Mutating a nanobody against a myxococcal OmpA-like domain

The starting design was a nanobody modelled against an OmpA-like domain-containing protein from Myxococcota, using all three CDRs and part of its framework. Structures were computed rather than measured, as was every judgment of whether a mutation helped or hurt binding. Residues are numbered sequentially along each chain, without an antibody scheme.

Target: MTARSLSLSLSLITALAAACGPSQEELDTANARIAELEGELDEARSENTDLNERLGEVEAQNGQLANRLRALGENVEQLEGERSNLAATLEERERALAELRERQRQAEERLQTFRNLMQRFQSMIDSGQLRVRIVRNRMVVELPEGVLFDSGRARIKDDGEATLSEVATVLAEVPDREFQIAGHTDNVPVGRRSRFDSNWELSAQRAVNVARFLVTQGMPANRISAAGYADTQPVASNDSDEGRAQNRRIEIVLVPSLDELPDLSSLTQDG

Starting nanobody: EVQLVESGGGLVQAGGSLRLSCVASGIDLSDWGQAWYRQPPGNERDWVATINDRGTRYADSVKGRFTVSRDNAKNTLYLQMNSLEPEDTATYYCWDAAENIWGQGTLVTVSS

Structure prediction before any mutation:
Amino acid sequence: MTARSLSLSLSLITALAAACGPSQEELDTANARIAELEGELDEARSENTDLNERLGEVEAQNGQLANRLRALGENVEQLEGERSNLAATLEERERALAELRERQRQAEERLQTFRNLMQRFQSMIDSGQLRVRIVRNRMVVELPEGVLFDSGRARIKDDGEATLSEVATVLAEVPDREFQIAGHTDNVPVGRRSRFDSNWELSAQRAVNVARFLVTQGMPANRISAAGYADTQPVASNDSDEGRAQNRRIEIVLVPSLDELPDLSSLTQDG
Amino acid sequence: EVQLVESGGGLVQAGGSLRLSCVASGIDLSDWGQAWYRQPPGNERDWVATINDRGTRYADSVKGRFTVSRDNAKNTLYLQMNSLEPEDTATYYCWDAAENIWGQGTLVTVSS
């Protein structure tokens, strides 16, 4: 082919290409659109990466908040448990305090009762007609044999009755007490002509006579008892006249009522 | 025989002093105690003073003026009476608590 034929062929090919394929203007427009779309894709990918990073941060923050909320709930449960235990302890201590206050109130009442009794006995104590002692937390009113009885006798003398009547007046007003009348002798045996076989019978009969007399003077019969101890409970030596005089006595023992003991019925329900 | 015998009574001027004695025989004076009583003319017997295992006690009318004491070796009870007043005029008796016995009394007269 000559250079002109090549030119025609090239010109025809160029003309046919323009008629059949995309123009250079259409290619330039398509390439500009591809570049625009690639830019938009890059921006979308950048935004997607940024959003994924922000999502990861928010998820981490939510995880931390969830952990903090769980830890706080555990602390609240622990504090509620501690508060419940403290409330139970406080209730127990309040109950114990109330019991102590009641025991103190009862002790103060007993002390006031004792002071009143000492006051009412004061003239008899001062004159020596009777003595009052505290023995093992019990009030004991002591009278010598000679005030109440003739030697070897159990009949109460007239001035012994006067003394016992005054004693009954004081003791009849004492609430919540039982009274034991206890007869005591020295170690000298009863005489051969005695109406009594021994100091056991003598001391017991004396106690009975005193107890019965006190009941006639207003003391409650259901709160009084009589006991004879013979010479077995000396308060002084029986080897001297002085000591024997101390041992010859009647005791009126004020004891707490058995109703003041705890309920012990569980100890006897074995079976 | 068991008895108490008082002595030492008599006539004394107001403001004077007198010591009464009470001698026990037939018994030793015990720590149950002893007491002095007095009976003014025409009146009942009044308690004056006591000595026992708890010490001494006195009627209010004689406190600070009278002193009761006991000498066990002599088996004798005493009443020292100082600053005597006409109101102290009485028969004075000693009493033993353990045996519940009385002396015969000794008269004390206090003149104004």

In CDR1, Trp32 lay against target Arg131, Glu142, Leu143, Pro144, Gln246 and Arg249 and hydrogen-bonded to the backbone of Ala245. Framework Trp47 and CDR2 residues Thr50 and Arg57 gathered around the target helix bearing Asp126 and Ser127, while Asp53 formed a salt bridge with target Arg131. CDR3 ran past target Gly128, Gly146 and Val147. Each round mutated the best design so far, the incumbent.

Round 1 tried D28S+T50E. Benchmarked against the incumbent, the variant ranked far lower for predicted binding and was dropped. Binder Asp28 had sat against the like-charged target Asp241, and Thr50 had hydrogen-bonded to the backbone of target Asp126. The variant found no reliable pose. A longer, acidic side chain beside Asp126 may have been unwelcome, though the mutations were not separated.

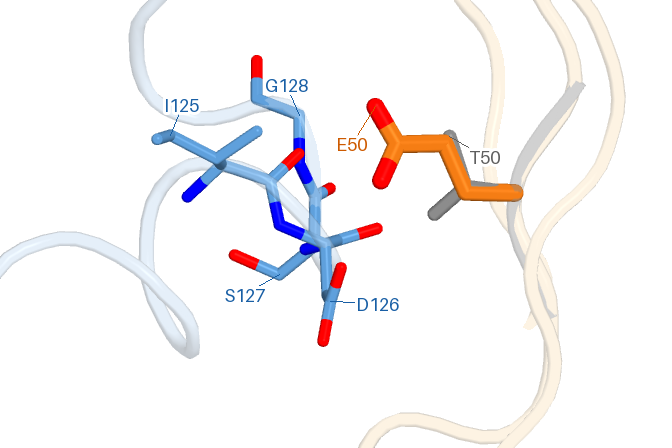
T50E overlaid on the earlier pose near target Asp126 and Ser127, with the old side chain gray, the new one orange and target residues blue. The close-ups each come from a single predicted structure, whose polar contacts are dashed; the text counts only contacts that most of the models share.

Round 2 tried A97P in CDR3. What it produced was much weaker predicted binding, and it was discarded. Ala97 had only grazed target Gly128, Pro144 and Val147, which hardly explains the loss of a credible pose. Proline restricts the backbone and may have strained the loop in this sequence.

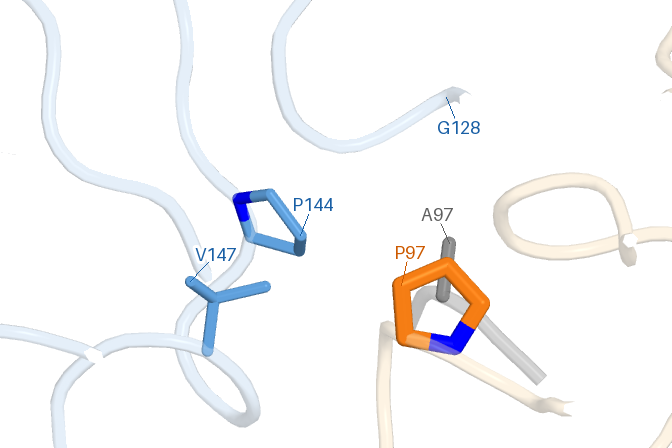
A97P overlaid on the earlier pose near target Gly128, Pro144 and Val147.

Round 3 tried E99M, also in CDR3. The modelled interaction was essentially unaffected, so the incumbent stayed. Glu99 had formed a salt bridge with target Arg248, whereas methionine merely brushed Gly146, and binder Thr50 gained packing on target Ser127. Either the bridge contributed little, as is common for exposed ion pairs, or the new packing offset its loss.

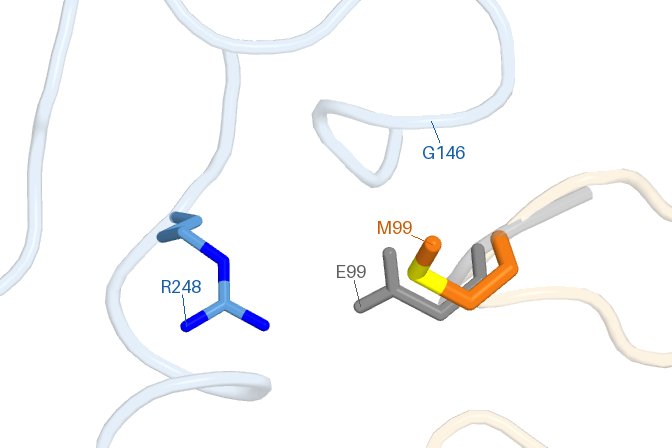
E99M with target Gly146 and Arg248.

Round 4 tried T50Y+R57K in CDR2. The variant was predicted to bind far more loosely and was set aside. Both original residues had held target Asp126, Thr50 by a hydrogen bond to its backbone and Arg57 by packing and a salt bridge. No dependable pose remained. Lysine keeps the positive charge, but tyrosine is much bulkier than threonine and may not have fitted.

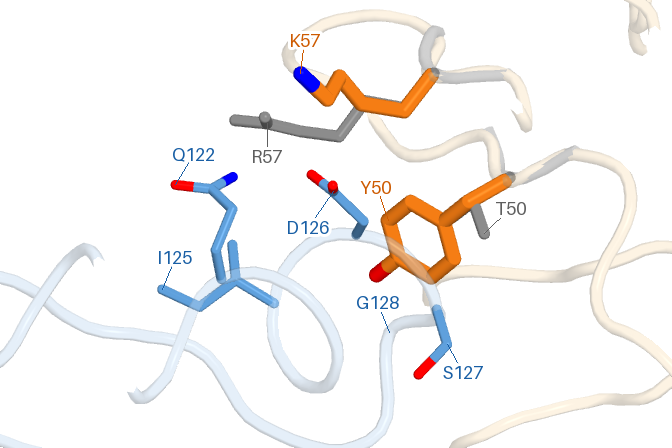
T50Y+R57K overlaid on the earlier pose near target Ile125, Asp126 and Ser127.

Round 5 tried D31A+A97P. It ranked far below the incumbent for predicted binding and was rejected. Asp31 in CDR1 had been close to target Glu242, so alanine might have eased a repulsion, but the variant could not be placed with confidence. A97P had already done as badly alone, leaving the effect of D31A unknown.

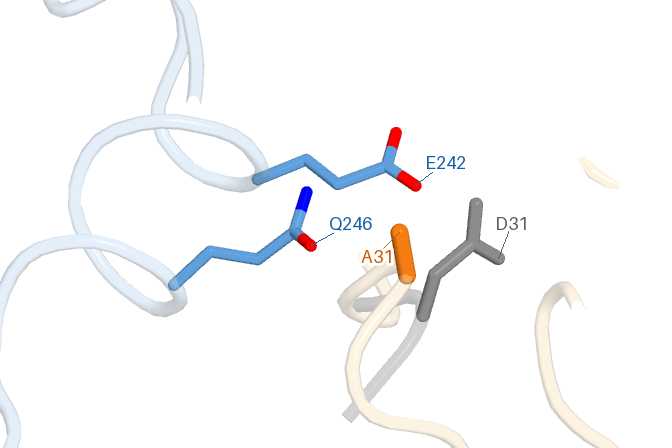
D31A with target Glu242 and Gln246.

Round 6 tried T50Y alone. The result was far weaker computed binding, and the starting design stood. With no convincing pose to replace the one in which Thr50 bonded to target Asp126, tyrosine was evidently enough to account for round 4. It also has a hydroxyl, but at the end of a ring, probably too far out to make the same bond.

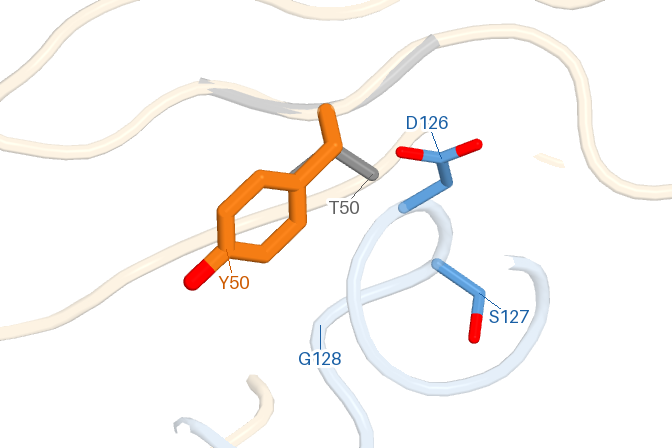
T50Y overlaid on the earlier pose near target Asp126, Ser127 and Gly128.

Round 7 tried A97P+N100G. The predicted interaction benefited, and this variant became the incumbent. Pro97 made a backbone-to-backbone hydrogen bond with target Val147, which alanine had only skimmed. Asn100 had packed on target Gly146 and Val147, while Gly100 lightly touched Gly146 and Lys157. Binder Trp95 gained packing on Val147, and Trp32 lost its packing on Arg249. Since proline had fared badly without it, the flexible glycine may have let CDR3 accommodate the ring.

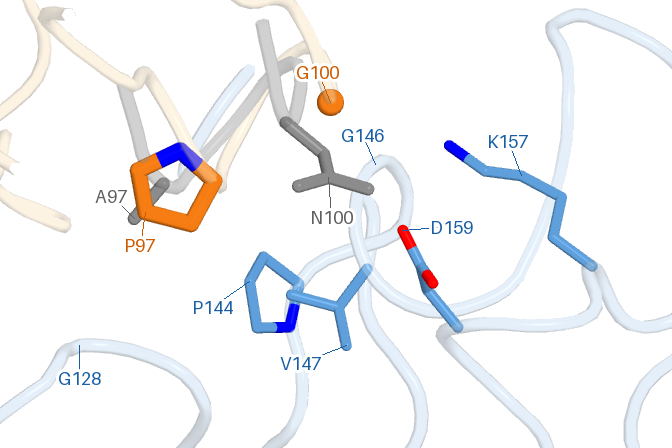
A97P+N100G with target Pro144, Gly146, Val147 and Lys157.

Round 8 tried T50Y+R57K on the new incumbent. Binding was expected to be far looser, and the pair was dropped. The hydrogen bond and salt bridge to target Asp126 again gave way to an uncertain pose, so the altered CDR3 did not compensate for disturbing CDR2.

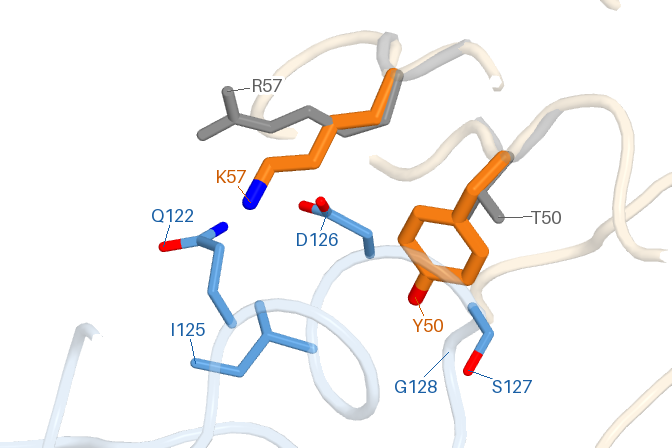
T50Y+R57K overlaid on the incumbent's pose near target Asp126 and Ser127.

Round 9 tried S30G+T50Y. Against the incumbent it ranked far lower for modelled binding and was not kept. Ser30 in CDR1 had made only glancing contact with target Glu242, Ala245 and Gln246. The variant had no trustworthy pose, but replacing Thr50 with tyrosine could explain that by itself, so little was learned about Gly30.

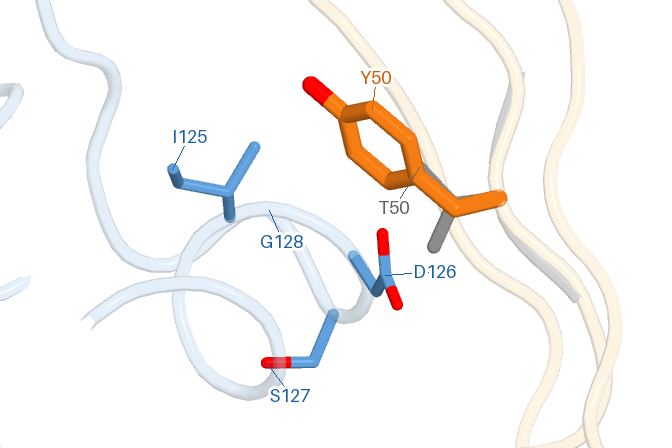
T50Y overlaid on the earlier pose near target Ile125, Asp126 and Ser127.

Round 10 tried W32I+R54V. This gave much weaker predicted binding and was discarded. Trp32 had spread across target Arg131, Glu142 to Pro144, Ala245 and Gln246, while Arg54 in CDR2 had no stable contact in this incumbent. Losing the tryptophan was the likelier reason that no clear pose emerged, since isoleucine offers neither the broad ring nor its hydrogen-bond donor.

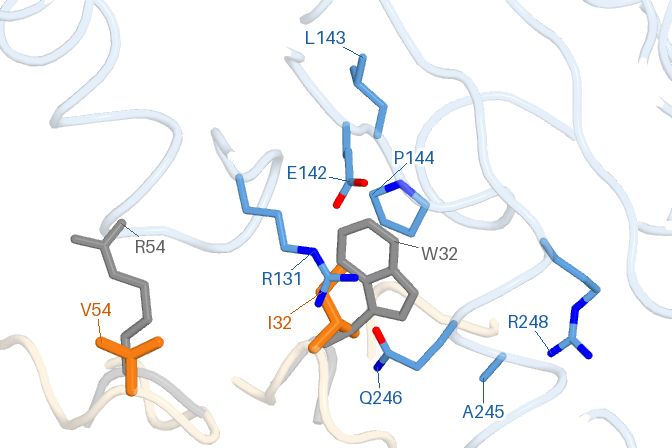
W32I+R54V overlaid on the earlier pose near target Arg131, Pro144, Ala245 and Gln246.

Round 11 tried W32E+A98Y. The computed interaction suffered severely, and the incumbent stayed. Glutamate put a charge where the tryptophan ring had packed near target Glu142. Ala98 in CDR3 had bonded backbone to backbone with target Gly146, a close approach that might leave little room for tyrosine. Either mutation could have caused the failure to settle into a pose.

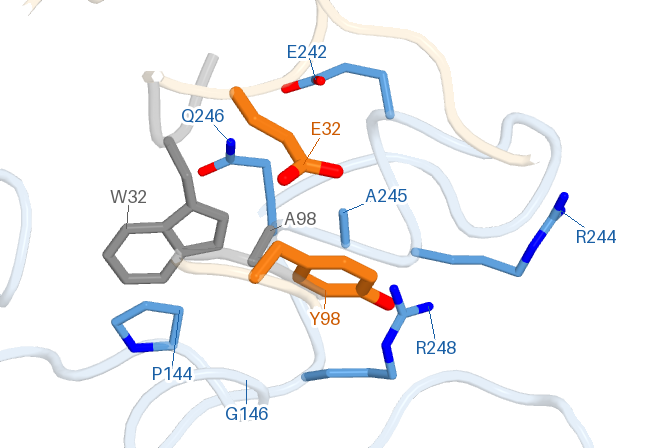
W32E+A98Y overlaid on the earlier pose near target Pro144, Gly146, Ala245 and Gln246.

Round 12 tried P97A, restoring the original residue. The variant was predicted to bind more tightly and became the incumbent. Position 97 gave up its hydrogen bond to target Val147 for light contacts, but Trp32 regained target Arg249 and the backbone of Gly100 now bonded to target Lys157. Only N100G distinguished this design from the start, so the glycine accounted for the gain so far, perhaps by letting the loop settle more closely.

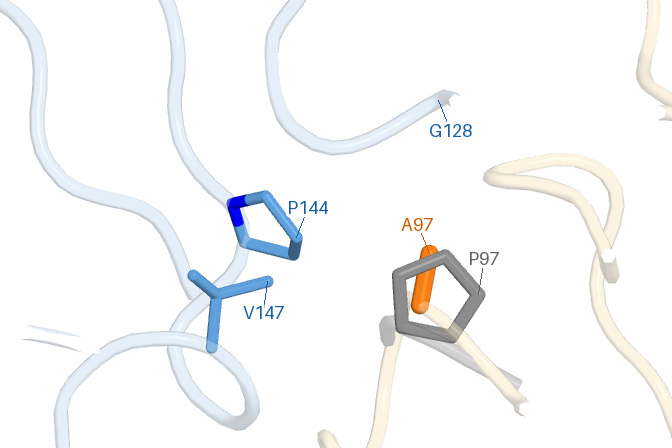
P97A with target Gly128, Pro144 and Val147.

Round 13 tried T50Y on this background. It ranked far beneath the incumbent for predicted binding and was rejected. Thr50 by now hydrogen-bonded to the backbones of target Asp126 and Ser127 and packed on Ser127. Tyrosine left no reliable pose, consistent with a snug site suited to a short polar side chain.

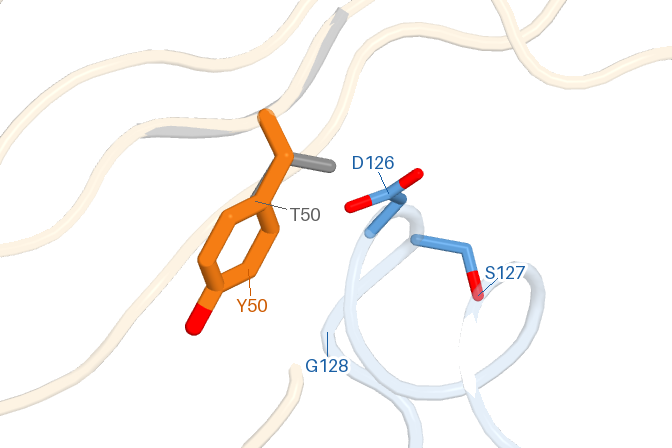
T50Y overlaid on the incumbent's pose near target Asp126, Ser127 and Gly128.

Round 14 tried D28Q+R54S. What the pair produced was tighter predicted binding, and both mutations were carried forward. Asp28 had been near target Asp241, and Arg54 had just brushed target Val132 and Arg133. Neither replacement made a lasting contact, but binder Asp53 gained a salt bridge with Arg133. Each mutation plausibly removed a like-charge repulsion, although their shares could not be separated.

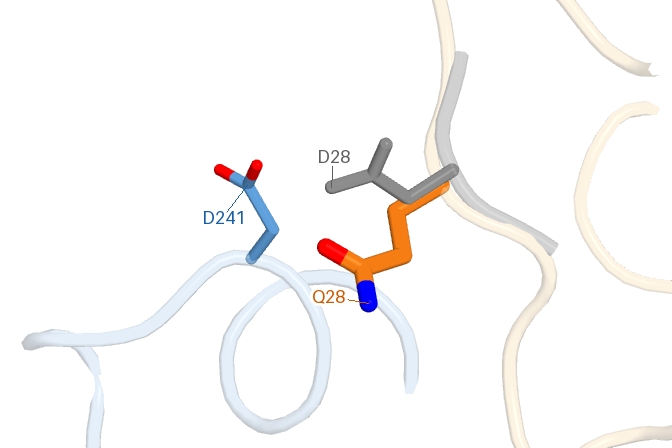
D28Q with target Asp241.

Round 15 tried S30Q+T50V. The modelled interaction suffered greatly, and the variant was dropped. Ser30 had only skimmed target Glu242 and Ala245. Valine matches threonine in shape but lacks a hydroxyl for bonding to the backbone at target Asp126 and Ser127. The absence of a convincing pose suggested that size alone was insufficient at position 50, though Gln30 may have contributed.

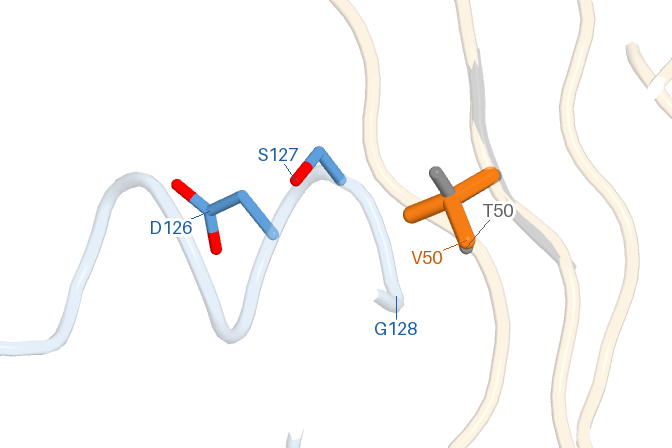
T50V overlaid on the earlier pose near target Asp126, Ser127 and Gly128.

Round 16 tried S30Q+G100A. The variant was expected to bind far more loosely and was not adopted. The backbone of Gly100 had bonded to target Lys157, and even a methyl group might have crowded or reshaped that part of the loop. No firm pose was found, but this round shared S30Q with the previous one, so the glutamine could equally have been responsible.

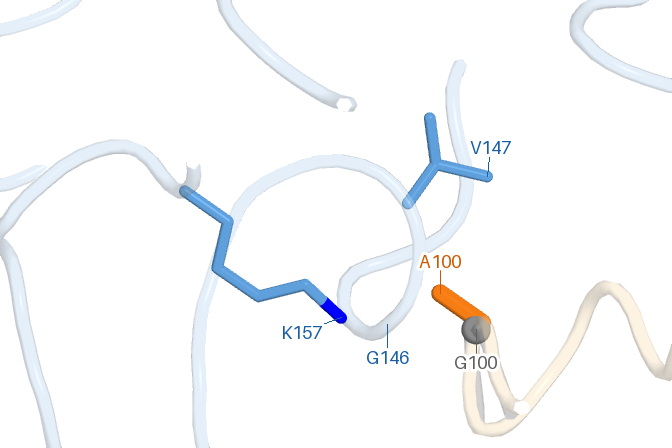
G100A overlaid on the earlier pose near target Gly146, Val147 and Lys157.

The best design overall came from round 14. It carried D28Q+R54S+N100G, had a confidently modelled interface and ranked far above the start for predicted binding.

Final nanobody: EVQLVESGGGLVQAGGSLRLSCVASGIQLSDWGQAWYRQPPGNERDWVATINDSGTRYADSVKGRFTVSRDNAKNTLYLQMNSLEPEDTATYYCWDAAEGIWGQGTLVTVSS

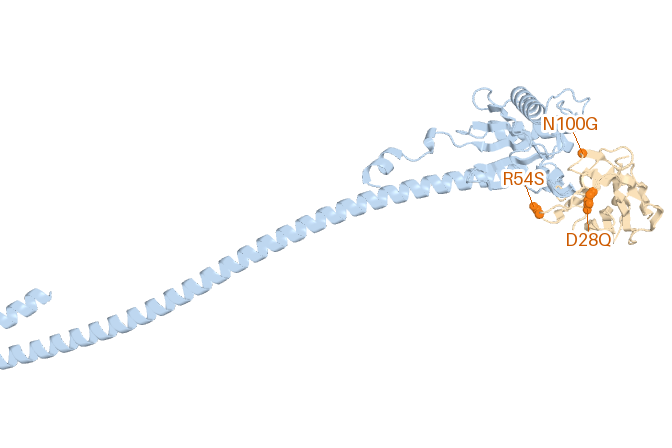
The final complex, with the target pale blue, the nanobody pale orange and the side chains that differ from the start as orange spheres.

For this target, the predictions favored a broad aromatic side chain at binder position 32, where tryptophan covered the patch around target Pro144 and bonded to Ala245. They favored a small hydroxyl-bearing residue at 50, with Trp47 and Arg57 completing the hold on target Asp126 and Ser127, and an acid at 53 facing target Arg131 and Arg133. In CDR3 they favored Trp95 against target Gly128 and Val147, alanines at 97 and 98, and glycine at 100, leaving the backbone to bond with target Gly146 and Lys157. The salt bridge from Glu99 appeared dispensable.

The predictions argued against tyrosine at 50 and against proline at 97, which was tolerated only with Gly100 and even then trailed alanine. On evidence from paired mutations alone, they also discouraged replacing Trp32, putting glutamate or valine at 50, and using glutamine at 30. At the edges of the interface they favored neutral polar residues at 28 and 54, avoiding like charges near target Asp241 and Arg133.